User: The binder covers a stretch of strands and adjoining loops on holo-[acyl-carrier-protein] synthase from Mollicutes.

Target: MINNVGIDIVENKRIKLKKEFIIKVLSTNEIQTFNTKTKKQKKEFLAGRWAVKEAIIKTLDQAISMNKIDIEYVNQKPVIQNKELQNILISISHEKKYAIGIALKQSDNK

Starting binder: GLTKKQKEDLDSVKSAVKKYKKMMKDFNEEIKGEFSKKEIEFVKKEAKKQFKPLINKEKKEKGIEELYPLDDKDLN

The two are predicted to dock like this:
């Protein structure tokens, strides 16, 4: 059963590639991936992760820091790696100017 | 007429709305077999409820609100 939804958008132009901001948004694992990207790709990557993490947080009853949420692409789909958040399905979409994130929270049946 | 910046901002916001609609269509089709019609309707309703103020804020910040009015049916 789906019991909550989150959506957010982030304009790519708002992304500043400052260390303080990067470590606020990205998990340690995500920073490894981020470091392999070109400057343009870094802005898009960070915008996508910011948008989807804001969407995820909107589905939660408790606040969590964005950098504690770890996301990895598995079979070309974004998947939350945190065991405690496995009931949340996400999607990330990019166009040139904006990133869009959606999160669906399933009820805890177990 | 519209300035170059206004045209670019308008095109960008329209593209974001189009991408949102495609994203919602694709995502709802992906989960359709695993969730009830009532759950899919909930997703559509809640997504629109959240997206509309986000995109309206972008339009306001860019000064193009009057150039691109949106109502709920435009986001279906």
């Amino acid at each position: 059963m789906i019991n909550n939804v989150g959506i957010d958008i982030v304009e790519n132009k708002r992304i500043k590639l400052k260390k303080e901001f990067i470590i606020k948004v990205l998990s340690t694992n995500e920073i490894q991936t981020f470091n392999t990207k070109t400057k343009k790709q870094k802005k898009e990557f960070l915008a996508g992760r910011w948008a989807v993490k804001e969407a995820i947080i909107k589905t939660l009853d408790q606040a969590i820091s964005m950098n504690k949420i770890d996301i990895e692409y598995v079979n070309q789909k974004p998947v939350i790696q945190n065991k405690e958040l496995q009931n949340i399905l996400i999607s990330i979409s990019h166009e040139k100017k904006y990133a869009i994130g959606i999160a669906l929270k399933q009820s805890d049946n177990k | 007429g519209l300035t170059k910046k206004q045209k670019e901002d308008l095109d960008s916001v329209k593209s974001a709305v189009k991408k949102y609609k495609k994203m919602m269509k694709d995502f709802n089709e992906e989960i359709k077999g695993e969730f009830s019609k009532k759950e899919i309707e909930f997703v559509k309703k809640e997504a629109k409820k959240q997206f509309k103020p986000l995109i309206n804020k972008e339009k306001k910040e860019k000064g193009i609100e009057e150039l691109y009015p949106l109502d709920d049916k435009d986001l279906n």

How do they meet?

Model: The 76-residue minibinder lays two helices over the target's Ile2, Val5, Ile7, Ile9, Ile100, Ile102 and Leu104, with charged residues such as Glu11, Lys77 and Glu95 nearby. Every structure and outcome here is computed, however believable, and none is measured. Each design is compared with the template, the best binder so far.

User: What does K62I do?

Model: It is predicted to be neutral, so the template stays. The binder's Lys62 gives up a salt bridge to the target's Glu11, and isoleucine only grazes the target's Tyr98. That bridge appears dispensable.

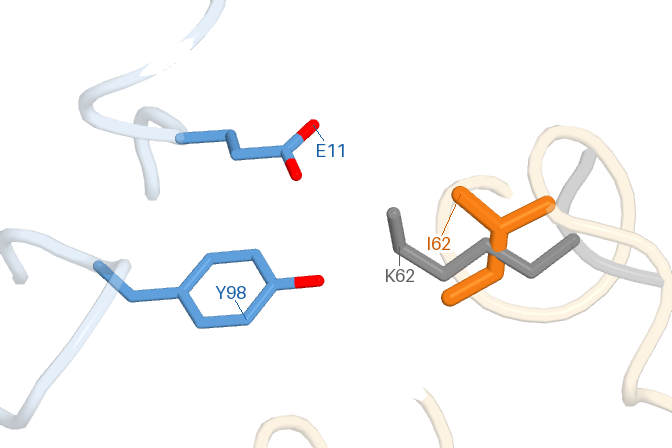
K62I near Glu11 and Tyr98, with the old side chain gray, the new one orange and target residues blue. Each close-up shows one of several predicted models, with close polar atoms joined by dashes; the text follows the consensus of the predictions, so the two can differ.

User: And A16G, M23Y and E46N together?

Model: Computed binding goes down sharply. Glycine loses most of alanine's contact with the target's Tyr98, while Asn46 still meets its Val5. Tyr23 hydrogen-bonds to the target's Ser91 but covers less of the strands than methionine does. Poorer fit and glycine's weak helix propensity may both contribute.

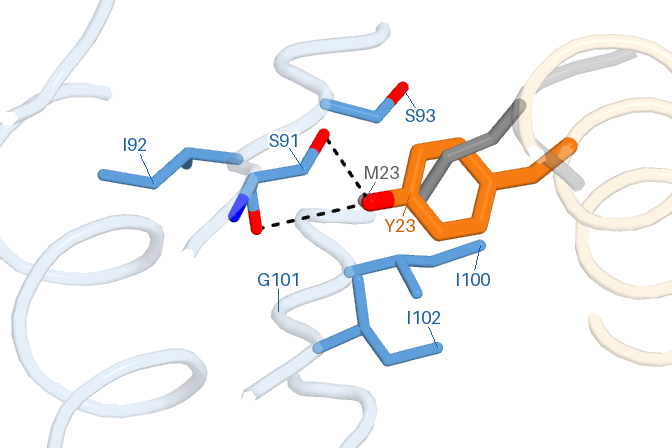
M23Y beside the target's Ser91, Ser93, Ile100 and Ile102.

User: What about E30Q?

Model: It underperforms in silico. Glutamine still rests against the target's Lys77 but cannot form glutamate's salt bridge, which suggests that the negative charge helps.

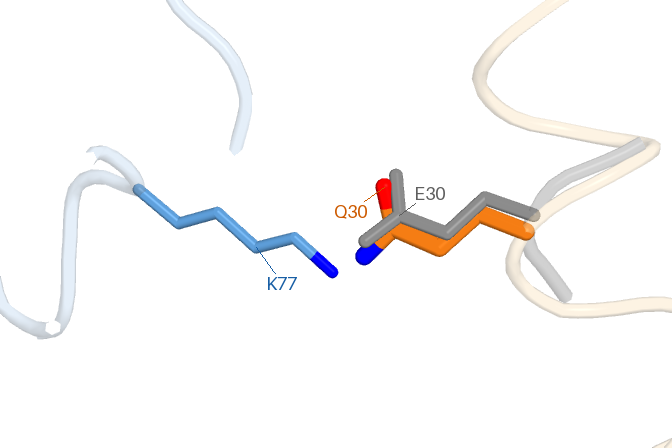
E30Q beside the target's Lys77.

User: How do I31F, F35R and Q50Y fare?

Model: They are strongly disfavored by the calculation, which finds no reliable placement for the binder. In the template, Ile31 brushes the target's Leu89 and Leu104, Phe35 lies against its Ile2, Leu89 and Gln106, and Gln50 hydrogen-bonds to the backbone of its Val5 and Ile7. Arginine brings charge to a largely nonpolar patch and tyrosine lacks glutamine's amide, but neither can be singled out.

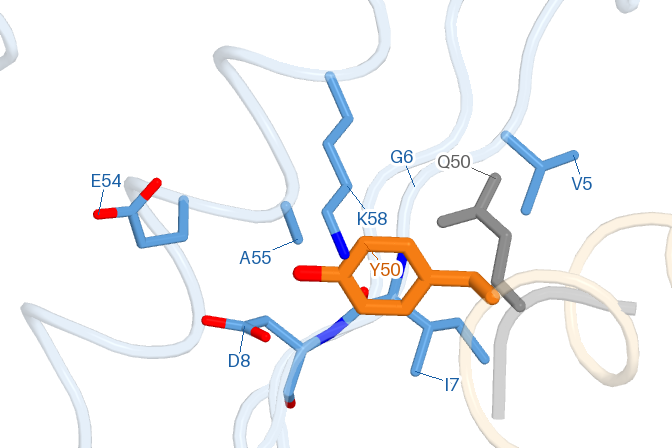
Q50Y laid onto the template's pose, near the target's Val5, Gly6 and Ile7.

User: What if Q50Y comes with F51M and L54Y?

Model: Computed binding drops steeply, again without a trustworthy pose. The template's Phe51 and Leu54 cover the target's Ile7 and Ile9, where two added tyrosines may not fit. Losing Gln50's backbone bonds is a suspect shared with the previous design, though never tested alone.

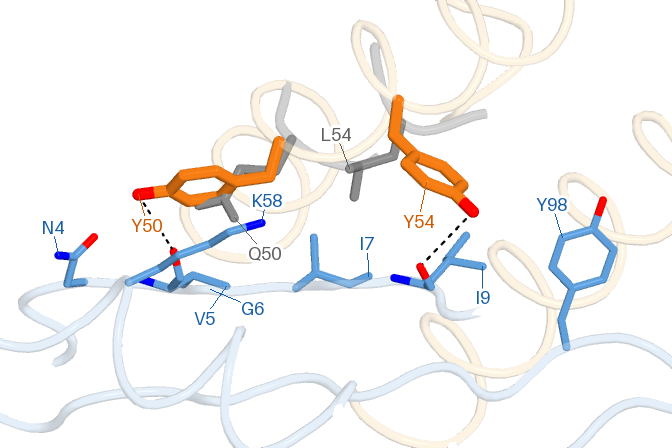
Q50Y and L54Y near the target's Val5, Gly6, Ile7 and Ile9.

User: What comes of Y20I, I31V and I55L?

Model: They are predicted to destabilize the complex greatly. Binder position 20 shifts from the target's Ile7 to Ile100, and the binder's Leu54 also loses Ile7. Positions 31 and 55 remain marginal contacts. Less cover for Ile7 may be the cost, or the binder's own core may suffer.

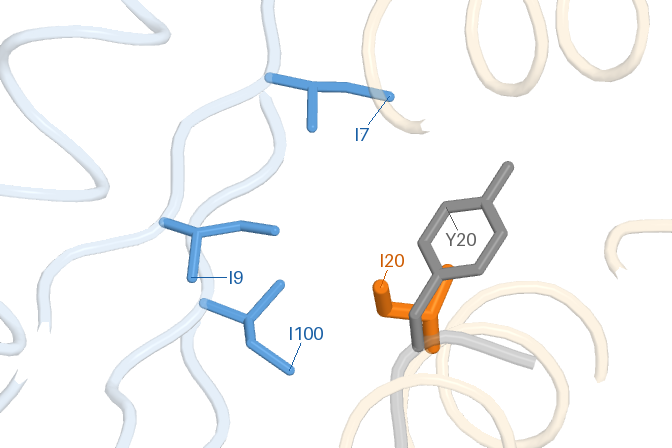
Y20I near the target's Ile7, Ile9 and Ile100.

User: And E30K?

Model: It is predicted to be highly deleterious. The salt bridge to the target's Lys77 becomes a meeting of two positive charges. Repulsion would explain why lysine costs more than neutral glutamine.

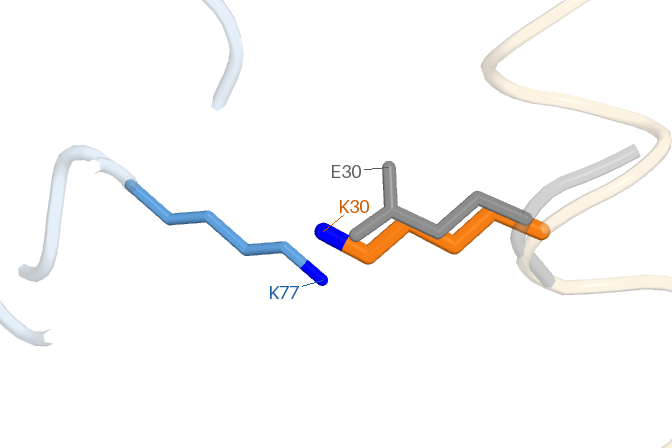
E30K beside the target's Lys77.

User: What does N28L do?

Model: Computed binding goes up, and this design becomes the template. Neither side chain keeps steady contact with the target, so the contacts offer no direct explanation. Leucine favors helices more than asparagine does and may steady the first helix. Elsewhere, the binder's Asp11 gains a salt bridge to the target's Lys96.

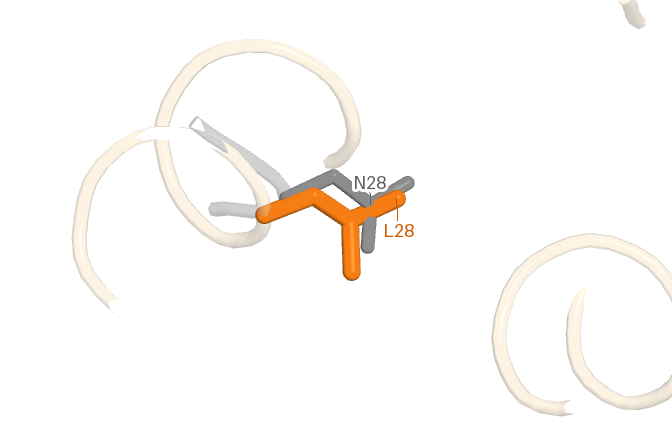
N28L, with no target residue close enough to draw.

User: What about E8Q, A47P and F51M?

Model: Computed binding holds level, and they are not kept. Position 8 loses a faint contact with the target's Lys97. Pro47 reaches the target's Val5 as well as Ile7, and Met51 covers its Ile7 and Ile9 as phenylalanine does. Methionine thus seems tolerable, pointing suspicion at the tyrosines that accompany it earlier.

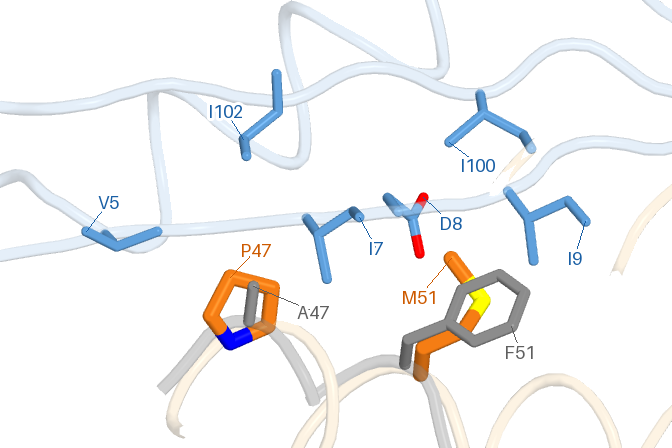
F51M and A47P near the target's Val5, Ile7 and Ile9.

User: How about K19V, E30Q and E66H?

Model: This design outperforms the template in silico and replaces it, retaining N28L. Val19 keeps lysine's contacts with the target's Ser93, Glu95 and Ile100 and adds His94. Gln30 gives up the bridge to the target's Lys77, and position 66 stays off the interface. The binder's Ser12 and Ser15 gain hydrogen bonds to the target's Glu11 and Lys97 backbone, respectively. Since E30Q alone is unfavorable on the starting binder, valine is a plausible source of the gain, but it is not isolated.

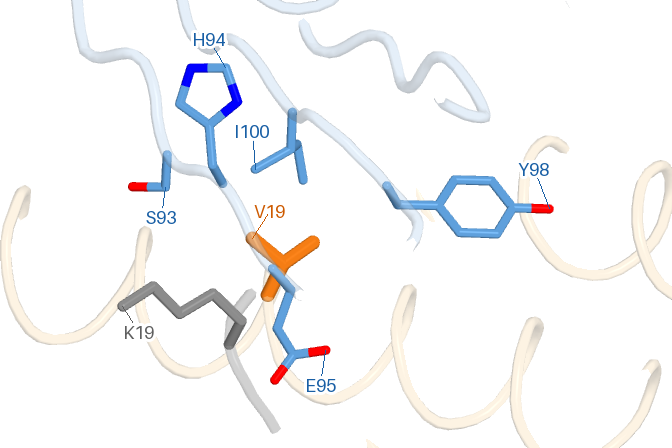
K19V near the target's Ser93, His94, Glu95 and Ile100.

User: What happens with S15N, Y20D and E58Y?

Model: Computed binding falls a long way. Asn15 loses serine's hydrogen bonds to the target's Glu95 and Lys97, and Asp20 puts a charge beside its Ile7 and Ile100, where an aromatic ring sits in the template. Tyr58 adds hydrogen bonds to the target's Arg14 and the backbone of Ile9 and Glu11, apparently too little to compensate.

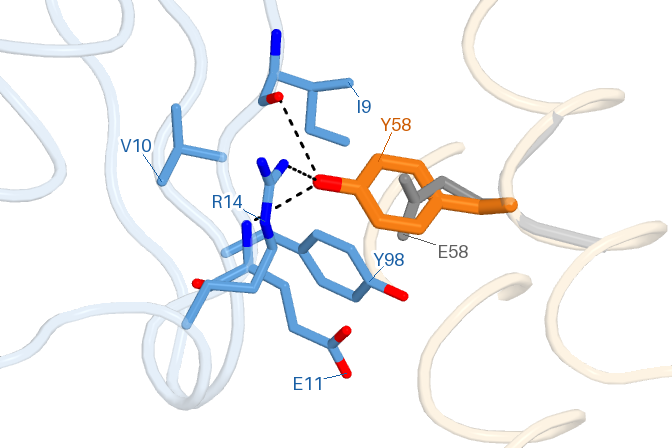
E58Y near the target's Ile9, Glu11, Arg14 and Tyr98.

User: And S15R, F35I and E58G?

Model: The set is predicted to be neutral, leaving the template unchanged. Arg15 forms a salt bridge with the target's Glu95 but approaches its positive Lys96 and Lys97. Ile35 keeps only the target's Ile2 among phenylalanine's partners. Gly58 loses a hydrogen bond to the target's Tyr98 but also removes a negative charge near its Glu11. Gains and losses may cancel.

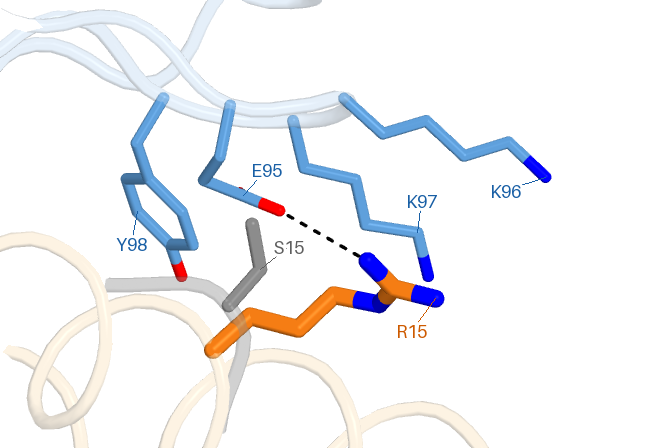
S15R near the target's Glu95, Lys96, Lys97 and Tyr98.

User: What does A16L do?

Model: It is disfavored by the calculation. Leucine adds the target's Ile9, Glu95 and Ile100 to alanine's contact with Tyr98, yet the binder's Ser12 and Ser15 lose their hydrogen bonds. The extra bulk probably nudges the helix out of place.

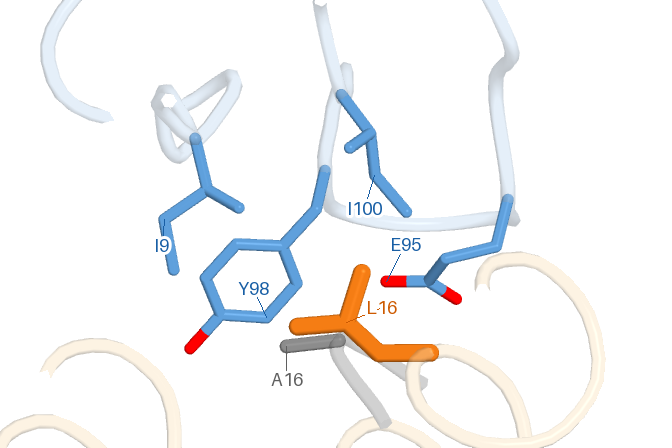
A16L near the target's Ile9, Glu95, Tyr98 and Ile100.

User: What about V19K, E39W and V43N?

Model: They underperform badly in silico. Restoring Lys19 drops the target's His94, Trp39 trades its Ile2 for Leu104, and polar Asn43 also meets nonpolar Leu104. The result fits a preference for valine at 19, although the other mutations could account for it.

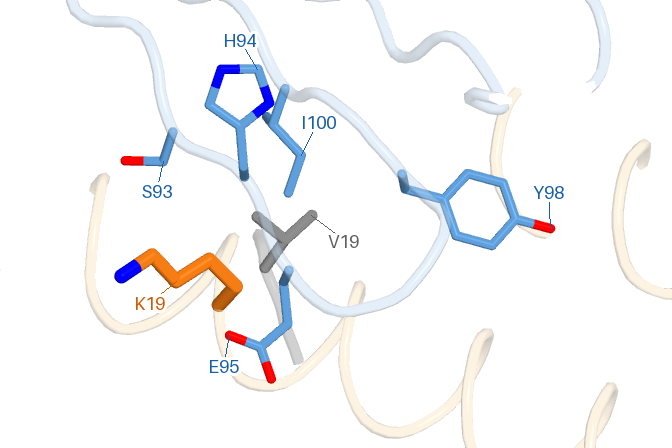
V19K near the target's Ser93, His94, Glu95 and Ile100.

User: How do S15P, I31Q and F35H turn out?

Model: They are predicted to destabilize the complex severely. Pro15 loses serine's hydrogen bonds and may bend the helix. Gln31 brings polarity near the target's Leu89 and Leu104, and His35 loses phenylalanine's contact with both. Isoleucine at 35 loses them too in a neutral design, so those contacts alone are unlikely to explain it.

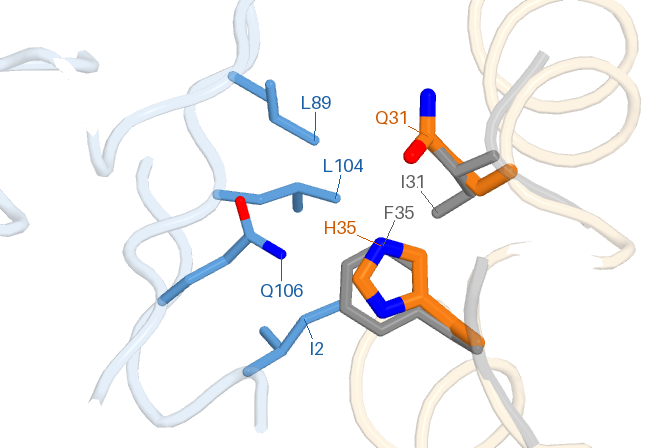
F35H and I31Q near the target's Ile2, Leu89, Leu104 and Gln106.

User: And Q6E, Y20F and F42Y?

Model: Computed binding is essentially unchanged, so the template stands. Position 6 makes no lasting target contact, Phe20 still covers the target's Ile7 and Ile100, and Tyr42 still meets its Ile2. At binder position 20, the ring seems to matter more than the hydroxyl.

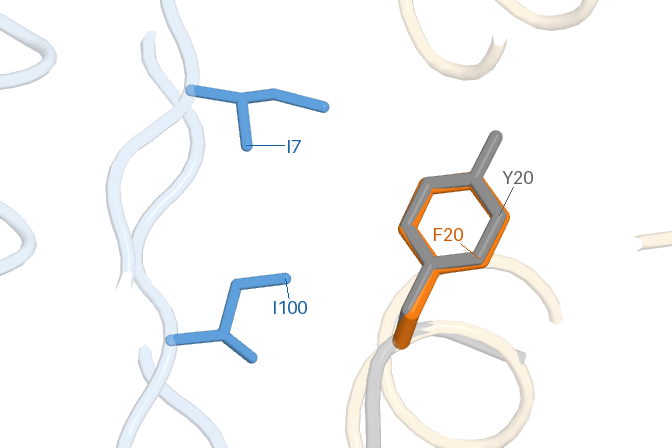
Y20F beside the target's Ile7 and Ile100.

User: Which design is best overall?

Model: The one carrying K19V, N28L, E30Q and E66H, which outperforms the start in silico and has a confidently modelled interface.

Its sequence: GLTKKQKEDLDSVKSAVKVYKKMMKDFLEQIKGEFSKKEIEFVKKEAKKQFKPLINKEKKEKGIEHLYPLDDKDLN

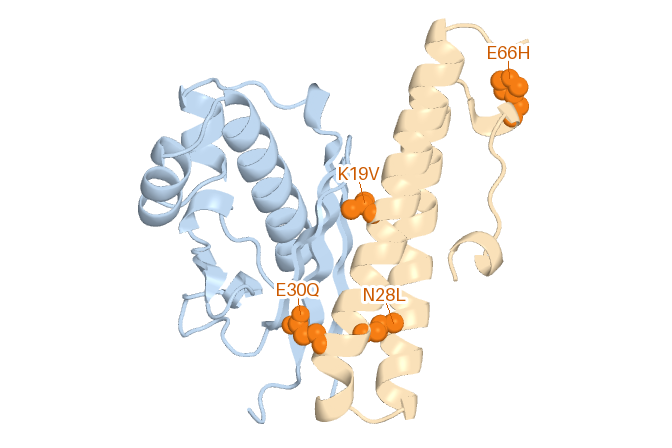
The final complex, with the target pale blue, the binder pale orange and side chains differing from the start as orange spheres.

User: What does this target want from a binder?

Model: The predictions favor nonpolar cover for its strands, from binder residues Val19, Met23, Phe27, Phe35 and Leu54, with an aromatic ring at 20 and phenylalanine or methionine at 51. They favor small alanine at 16, polar partners for the target's Glu11 and Glu95, Gln50's amide against the target's backbone, and helix-friendly leucine at 28. Glutamate at 30 beats glutamine when compared alone, even though the best design carries glutamine.

The clearest things to avoid are positive charge facing the target's Lys77 and extra bulk at binder position 16. Less certainly, because those mutations come in groups, the predictions disfavor polar side chains at 20, 31, 35 and 43, tyrosine at 23, 50 and 54, and proline at 15.